The target was an integrin beta-1-B-like protein from Bilateria, possibly a single domain of it: MDKSTDICSNNGDCVCGTCECKKRENPEERYSGKYCECDNFNCDRSNNKLCGGHGRCECRVCYCDANYTGSACDCSLDTSTCLAKNKQICNGRGTCECGVCKCTDPKFQGATCEECPTCPGVCTEHK

The starting design was a 65-residue minibinder: GKSVSGMTEEEAVKYLERLAKAKKPEEYLRAMREYLKGRKIQYPIEQYIKNLYYNNFIKPFYESQ

Structure prediction before any mutation:
Amino acid sequence: MDKSTDICSNNGDCVCGTCECKKRENPEERYSGKYCECDNFNCDRSNNKLCGGHGRCECRVCYCDANYTGSACDCSLDTSTCLAKNKQICNGRGTCECGVCKCTDPKFQGATCEECPTCPGVCTEHK
Amino acid sequence: GKSVSGMTEEEAVKYLERLAKAKKPEEYLRAMREYLKGRKIQYPIEQYIKNLYYNNFIKPFYESQ
């Protein structure tokens, strides 16, 4: 429901008691809804694309394609980029978030948390 | 409106469910967008709250045309 002071949400004209929604220069952009309160172009963008180019904008909400999530569909659910050579997600040392490993222990680094620069052969370990 | 960024996932979902029941589409949209931006999203929860918005506020408008 639009606000009580805005005729057709300022996106249309009241004609014979019915809102007729404005047309946009881009014919793919439209207003919709009983009071022209919805549109398909005011969704979040990622990489300068509506819904990241991985979803459809409906009533200001991105509905993402399969394997994408996030408000702008900019989070890939594909975990293959997190799969380490040992066949474990992030070498078992982190979580895969949006196709990127988040290492749980900061001493681990690298794309699949495979590196530990401070681990091997630390001379300060006894003996 | 309430900020959902400090809520647990369960609290945020319950808040959104209450907004849908109270028929408050603009606050629902604001809160849902804040929730989705503030978190690395669990796909089932994202789908649930988006579908709840669609079924309560978008689908009925199309059916009333």

The site was a cysteine-rich surface of short strands and loops. Binder helix 2 lay against target R60, V61 and S71, while binder R33 and K37 formed salt bridges with target D44. Helix 3 stretched from target L77, T69 and G70, across V61 and Y63, to E58, C59, G33 and K34.

All structures and effects on binding described here came from computation, not experiment. Each mutant was built on the best design so far, the incumbent, and compared with it. Residues belong to the binder unless assigned to the target.

## Mutant 1: L36W/I58V

L36 in helix 2 rested on target S71, and I58 in helix 3 on target C59. With one enlarged and the other trimmed, the mutant was about as likely to bind, by the model, and the starting design stayed. Both replacements kept the same partners. Y53 gained a hydrogen bond to the target's C59 backbone while K37 lost its salt bridge, so small gains and losses may have cancelled.

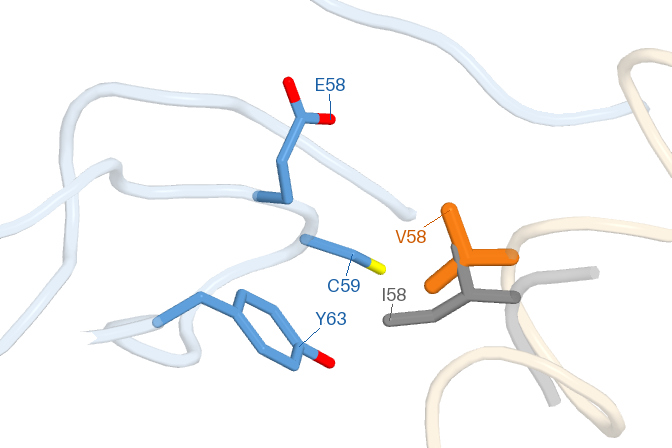
I58V near target E58, C59 and Y63, with the old side chain gray, the new one orange and target residues blue, as in all close-ups. Dashes in these pictures mark polar contacts in a single prediction; the text counts only contacts that most of the models share.

## Mutant 2: F61M

The ring of F61, late in helix 3, lay against target G33 and K34. Methionine was predicted to leave binding essentially unchanged and was not adopted. It only grazed target S32 and G33, but Y43, Y53 and I58 picked up contacts, perhaps making up for the missing ring.

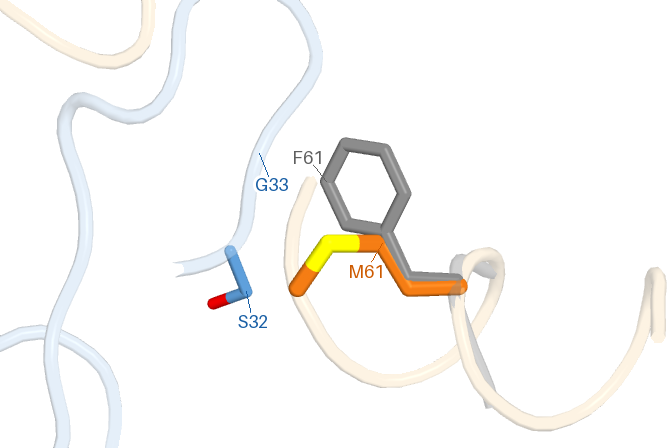
F61M beside target S32 and G33, with the old binder superposed on the new pose.

## Mutant 3: L29R

L29 in helix 2 leaned on target R60. Arginine here was predicted to boost binding, and the mutant became the incumbent. R29 lay along both R60 and V61 of the target, and K50 and Y53 gained hydrogen bonds to the target backbone, although R33 lost one and K37 lost its salt bridge. Arginine's long hydrocarbon stem can pack like a nonpolar residue, which may have outweighed the cost of bringing two positive charges together.

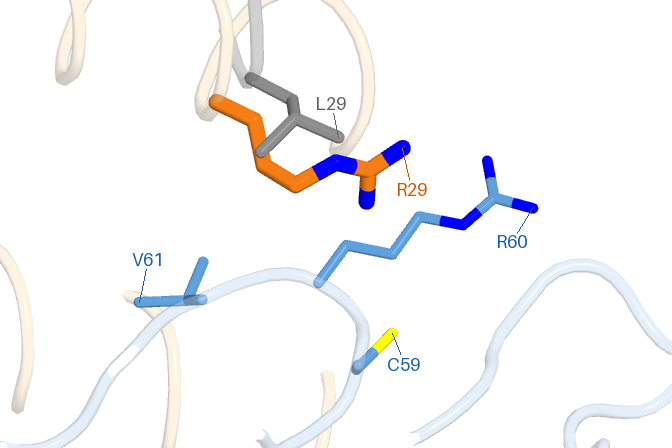
L29R with target C59, R60 and V61.

## Mutant 4: P25F

P25 in helix 2 had no lasting contact with the target. The phenylalanine mutant was far less likely to bind, by the model, and was discarded. It could not be placed reliably on the target, so contacts offered no explanation. Proline restricts the backbone and often helps start a helix, and its role may have been structural.

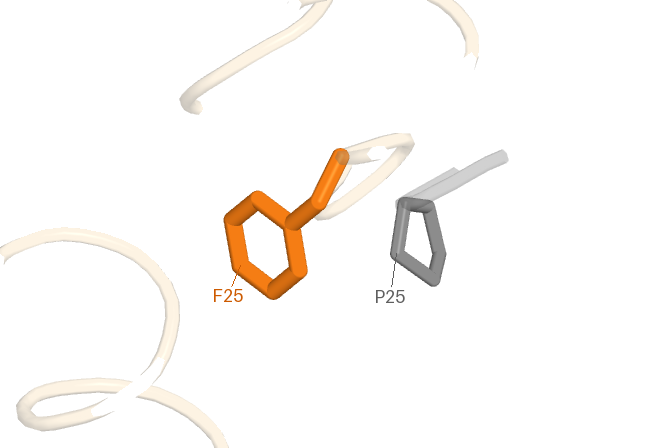
P25F superposed on the earlier design's pose, with no target residue near enough to show.

## Mutant 5: Y53F/Y54R

In helix 3, Y53 touched target V61 and hydrogen-bonded to the target's C59 backbone, while Y54 rested on target Y63. The double mutant was superior by the score and took over as incumbent. F53 covered target C59 and V61, and R54 kept the contact with target Y63 while forming a salt bridge to target E58, to which Y62 lost its hydrogen bond. R29 now bonded to the target's C59 backbone, and E26 paired with target R60. Better charge matching was a plausible cause, but neither change was tested alone.

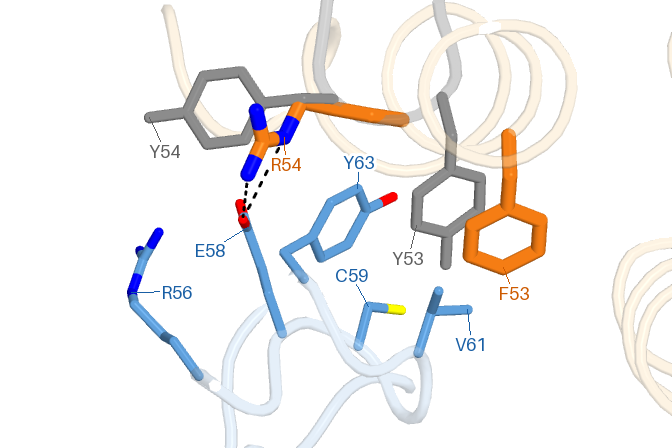
Y53F/Y54R among target R56, E58, C59, V61 and Y63.

## Mutant 6: S64A

S64, at the end of helix 3, made no persistent target contact. Alanine was expected to have little effect on affinity, and serine was retained. A64 also stayed clear of the target. The salt bridge between E26 and target R60 disappeared, a hint that it mattered little.

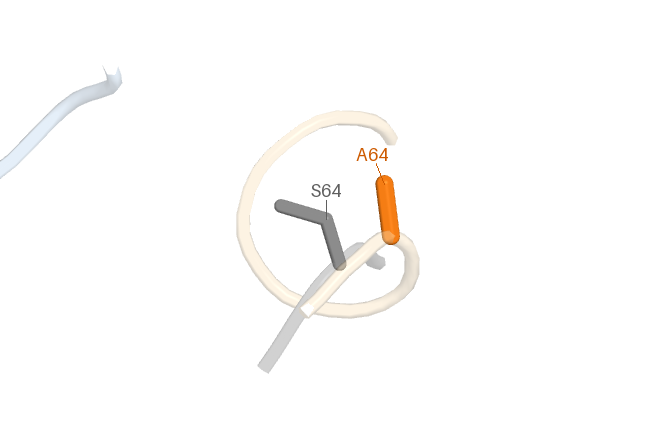
S64A, with no target residue close enough to draw.

## Mutant 7: E46H

E46 in helix 3 sat against target T69 and hydrogen-bonded to the target's G70 backbone. Histidine was predicted to diminish binding severely, so the incumbent stood. No dependable pose emerged. A rigid ring may have been hard to accommodate so close to the target's loop.

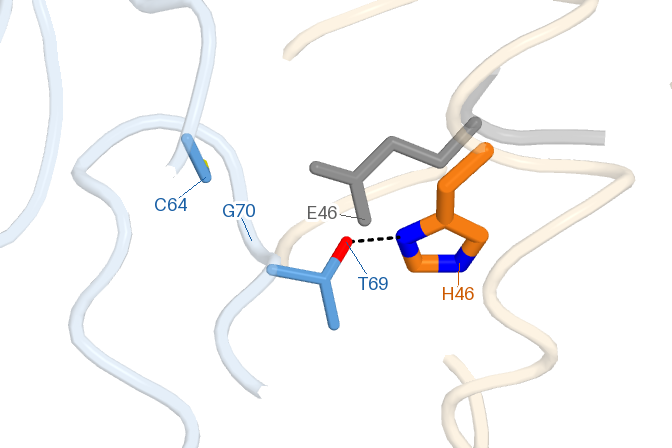
E46H next to target C64, T69 and G70.

## Mutant 8: E26A/F53W

E26 in helix 2 formed a salt bridge with target R60, and F53 covered target C59 and V61. The mutant was inferior by the score and was set aside. A26 touched target D2, while W53 kept the ring's partners and added a hydrogen bond to the target's C59 backbone. R29 lost that same bond and its contact with target V61, bonding instead to the backbone of target N42 and R60. The larger ring may have displaced R29, although the effects of the two changes could not be separated.

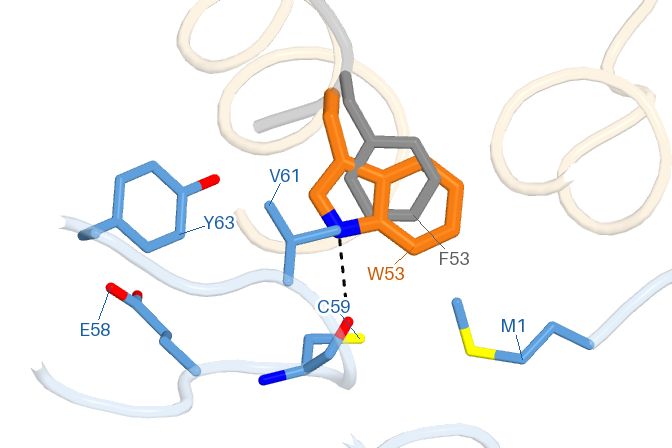
F53W with target M1, E58, C59, V61 and Y63.

## Mutant 9: R54H

R54 paired with target E58 and lay against target Y63. By the model, histidine made the design much less likely to bind, and arginine stayed. H54 lost the salt bridge and scarcely reached target Y63. Being shorter and mostly uncharged, it probably could supply neither arginine's charge nor the packing that both arginine and the original tyrosine had offered.

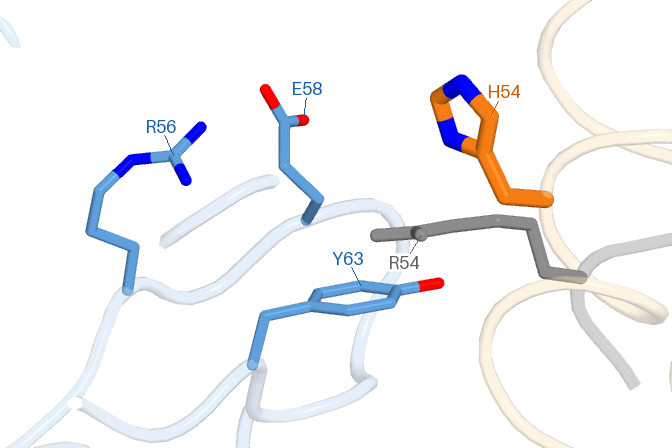
R54H near target R56, E58 and Y63.

## Mutant 10: E46D

E46 still touched target T69 and bonded to the target's G70 backbone. Shortening it to aspartate was expected to enhance affinity, and the change was carried forward. D46 only brushed target T69, K50 gained contact with target C62, and the E26 salt bridge was lost. The contacts did not clearly explain the improvement, but a shorter side chain may have let helix 3 settle more comfortably.

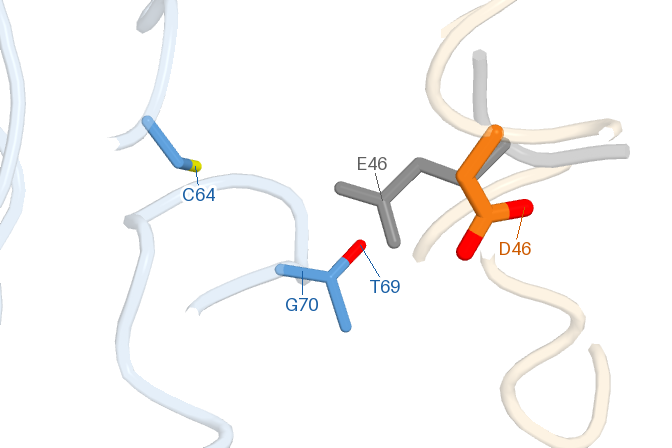
E46D beside target C64, T69 and G70.

## Mutant 11: K40Y

K40, in the loop between helices 2 and 3, had no regular partner on the target. The tyrosine mutant was more likely to bind, by the model, and became the incumbent. Y40 lay against target L77, E97 and C98. Nearby, the I41 backbone bonded to target T69, Y43 bonded to the target's C64 backbone, and L36 reached target G70, although K37 lost a salt bridge it had regained. The broad ring probably anchored the loop on a partly nonpolar patch that lysine had left unused.

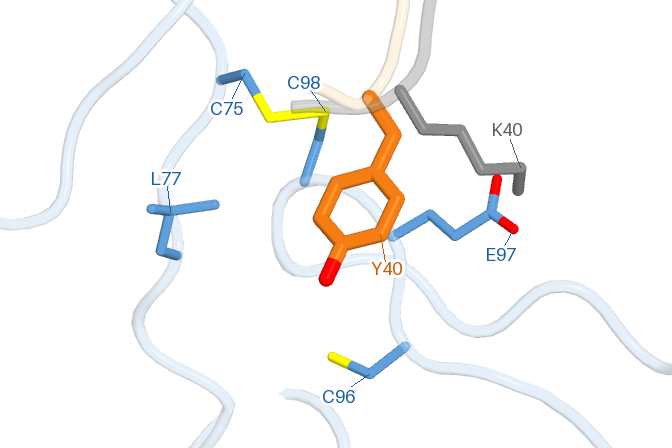
K40Y with target C75, L77, C96, E97 and C98, the old binder overlaid on the new pose.

## Mutant 12: K37D

K37, in the same loop, now made only glancing contact with target S71. Reversing its charge was expected to reduce affinity sharply, and the change was dropped. The mutant had no credible pose. Since K37 had paired with target D44 in earlier designs, aspartate may have been repelled by that acid. A residue with little direct contact can still matter through its charge.

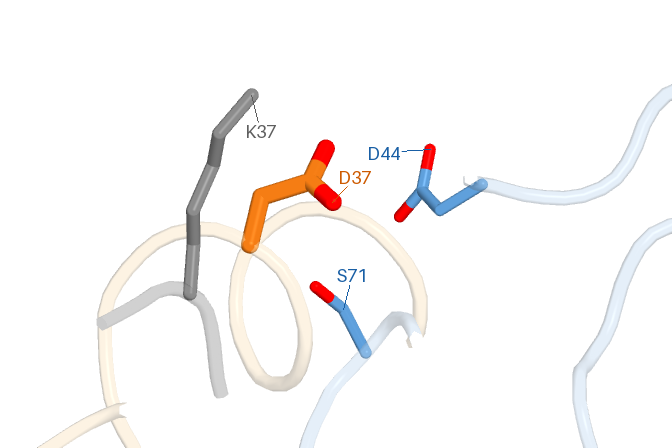
K37D near target D44 and S71, superposed on the earlier design's pose.

## Mutant 13: L36F/F61Y

L36 rested on target G70 and S71, and F61 on target G33 and K34. This pair of changes was far inferior by the score and was not kept. Without a trustworthy pose, the cause was unclear. Tryptophan at 36 and methionine at 61 had been tolerated in earlier backgrounds, so no simple rule about size or aromaticity could assign the blame.

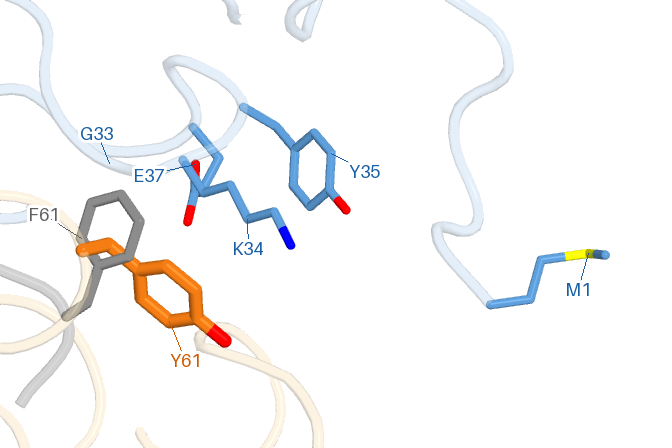
F61Y with target M1, G33, K34, Y35 and E37.

## Mutant 14: Y43W

Y43 in helix 3 bonded to the target's C64 backbone and touched target D65, A66 and T69. Tryptophan was roughly equivalent by the score, leaving the incumbent in place. W43 gave up the hydrogen bond and spread over target A66, Y68 and T69. Its larger face may have compensated for the lost polar contact.

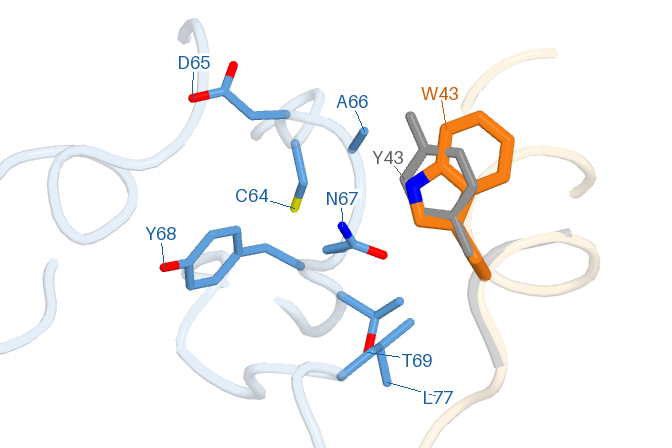
Y43W along the target segment from C64 to T69, with target L77 nearby.

## Mutant 15: D46E

In the incumbent, D46 had come to rest on target T69 and bond to the target's G70 backbone. Restoring glutamate was predicted to diminish binding greatly, so aspartate remained. E46 made the same contacts, but its neighbors suffered: L36 left target G70, Y40 left target L77, and I41 lost its bond to target T69. The extra methylene probably nudged the binder's loop away from the target.

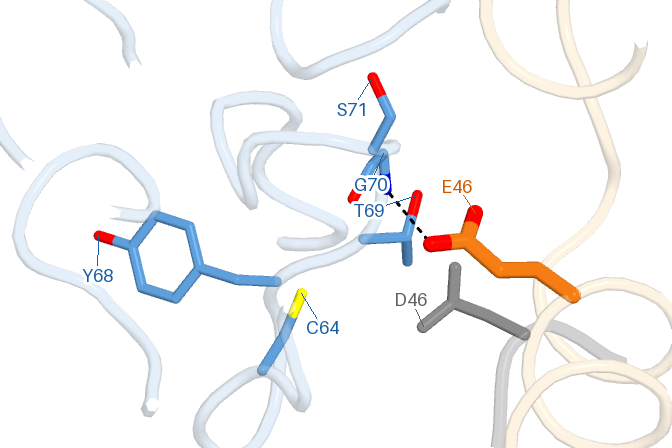
D46E among target C64, Y68, T69, G70 and S71.

## Mutant 16: D46Q

Glutamine, longer and neutral, next replaced D46 and its contacts with target T69 and G70. The model judged this mutant far less likely to bind, and it was rejected. Q46 touched and hydrogen-bonded to target T69 but missed the target's G70 backbone. Y43 lost its hold on target C64 and D65 and met target L77 instead. Because glutamate had also fared badly despite keeping the charge, length seemed the shared problem.

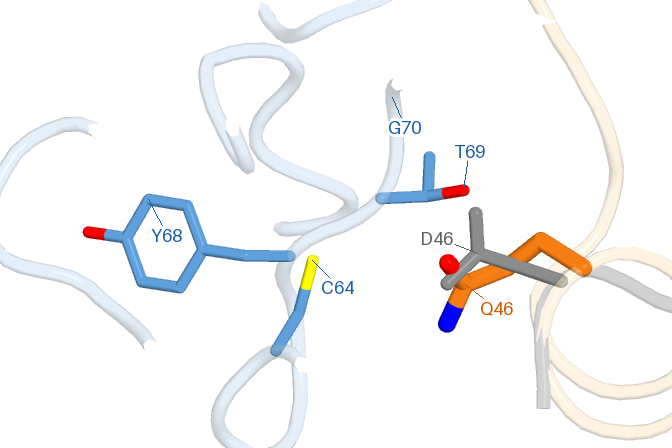
D46Q with target C64, Y68, T69 and G70.

## Mutant 17: I41T/Y43W

Loop residue I41 bonded through its backbone to target T69, while Y43 engaged target C64, D65, A66 and T69. Together the changes were expected to reduce affinity drastically, and neither was kept. No convincing pose was found. Y43W alone had been neutral on this incumbent, which pointed to I41T or to the combination. Isoleucine's nonpolar side chain may have held the loop in shape for its backbone bond.

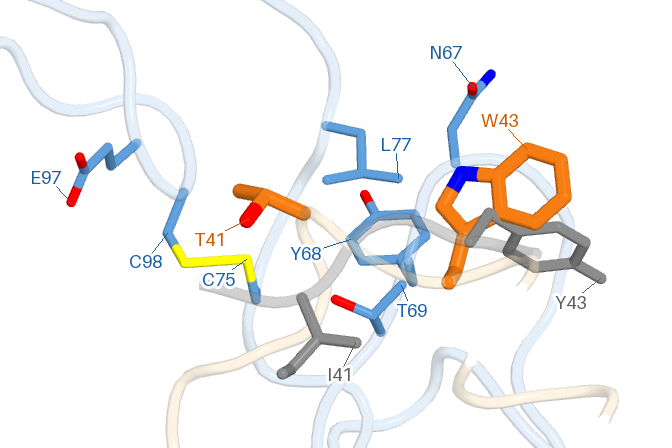
I41T/Y43W overlaid on the earlier design's pose, near target N67, Y68, T69, C75, L77, E97 and C98.

## Mutant 18: D46W

Tryptophan was put in place of D46, which lay against target T69 and bonded to the target's G70 backbone. The mutant proved far inferior by the score, and the incumbent held. Its placement on the target was uncertain, but the result fitted a cramped position where every larger residue tried had been disfavored.

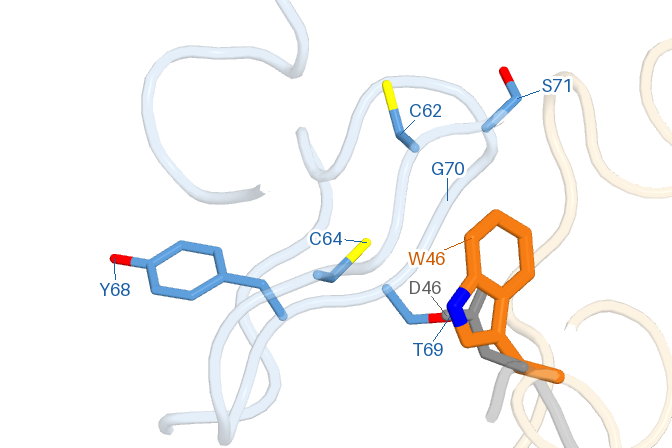
D46W amid target C62, C64, Y68, T69, G70 and S71.

## The final design

The best design was mutant 11, carrying L29R/K40Y/E46D/Y53F/Y54R. It had a confidently modelled interface and was predicted to bind far better than the starting design.

Its sequence was: GKSVSGMTEEEAVKYLERLAKAKKPEEYRRAMREYLKGRYIQYPIDQYIKNLFRNNFIKPFYESQ

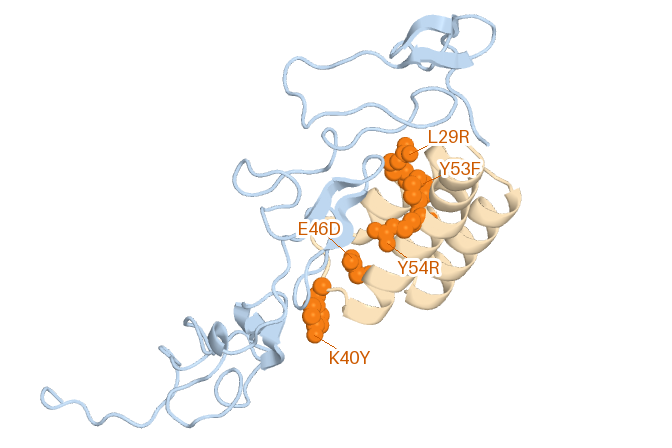
The final complex, with the target pale blue, the binder pale orange and side chains that differ from the start as orange spheres.

## What the target wants

The predictions favored a binder that covered the target's C59 to Y63 stretch with rings and long side chains. R29, M32, K50 and F53 converged on target V61, with R29 and K50 also bonding to the target backbone. Positive charges suited the target's acids: R33 faced D44, and R54 paired with E58 while packing on Y63. I58 and F61 extended the interface to target C59, G33 and K34, and appeared more forgiving of substitution.

Around target T69 and G70, the predictions favored a close fit: a short aspartate at 46, leucine at 36, isoleucine at 41 and a large aromatic residue at 43. Tyrosine at 40 added a foothold on target L77, E97 and C98.

They argued against anything larger than aspartate at 46, an acid at 37, histidine at 54 and phenylalanine in place of P25. The pairs E26A/F53W, L36F/F61Y and I41T/Y43W were also disfavored, with the role of each single change less certain.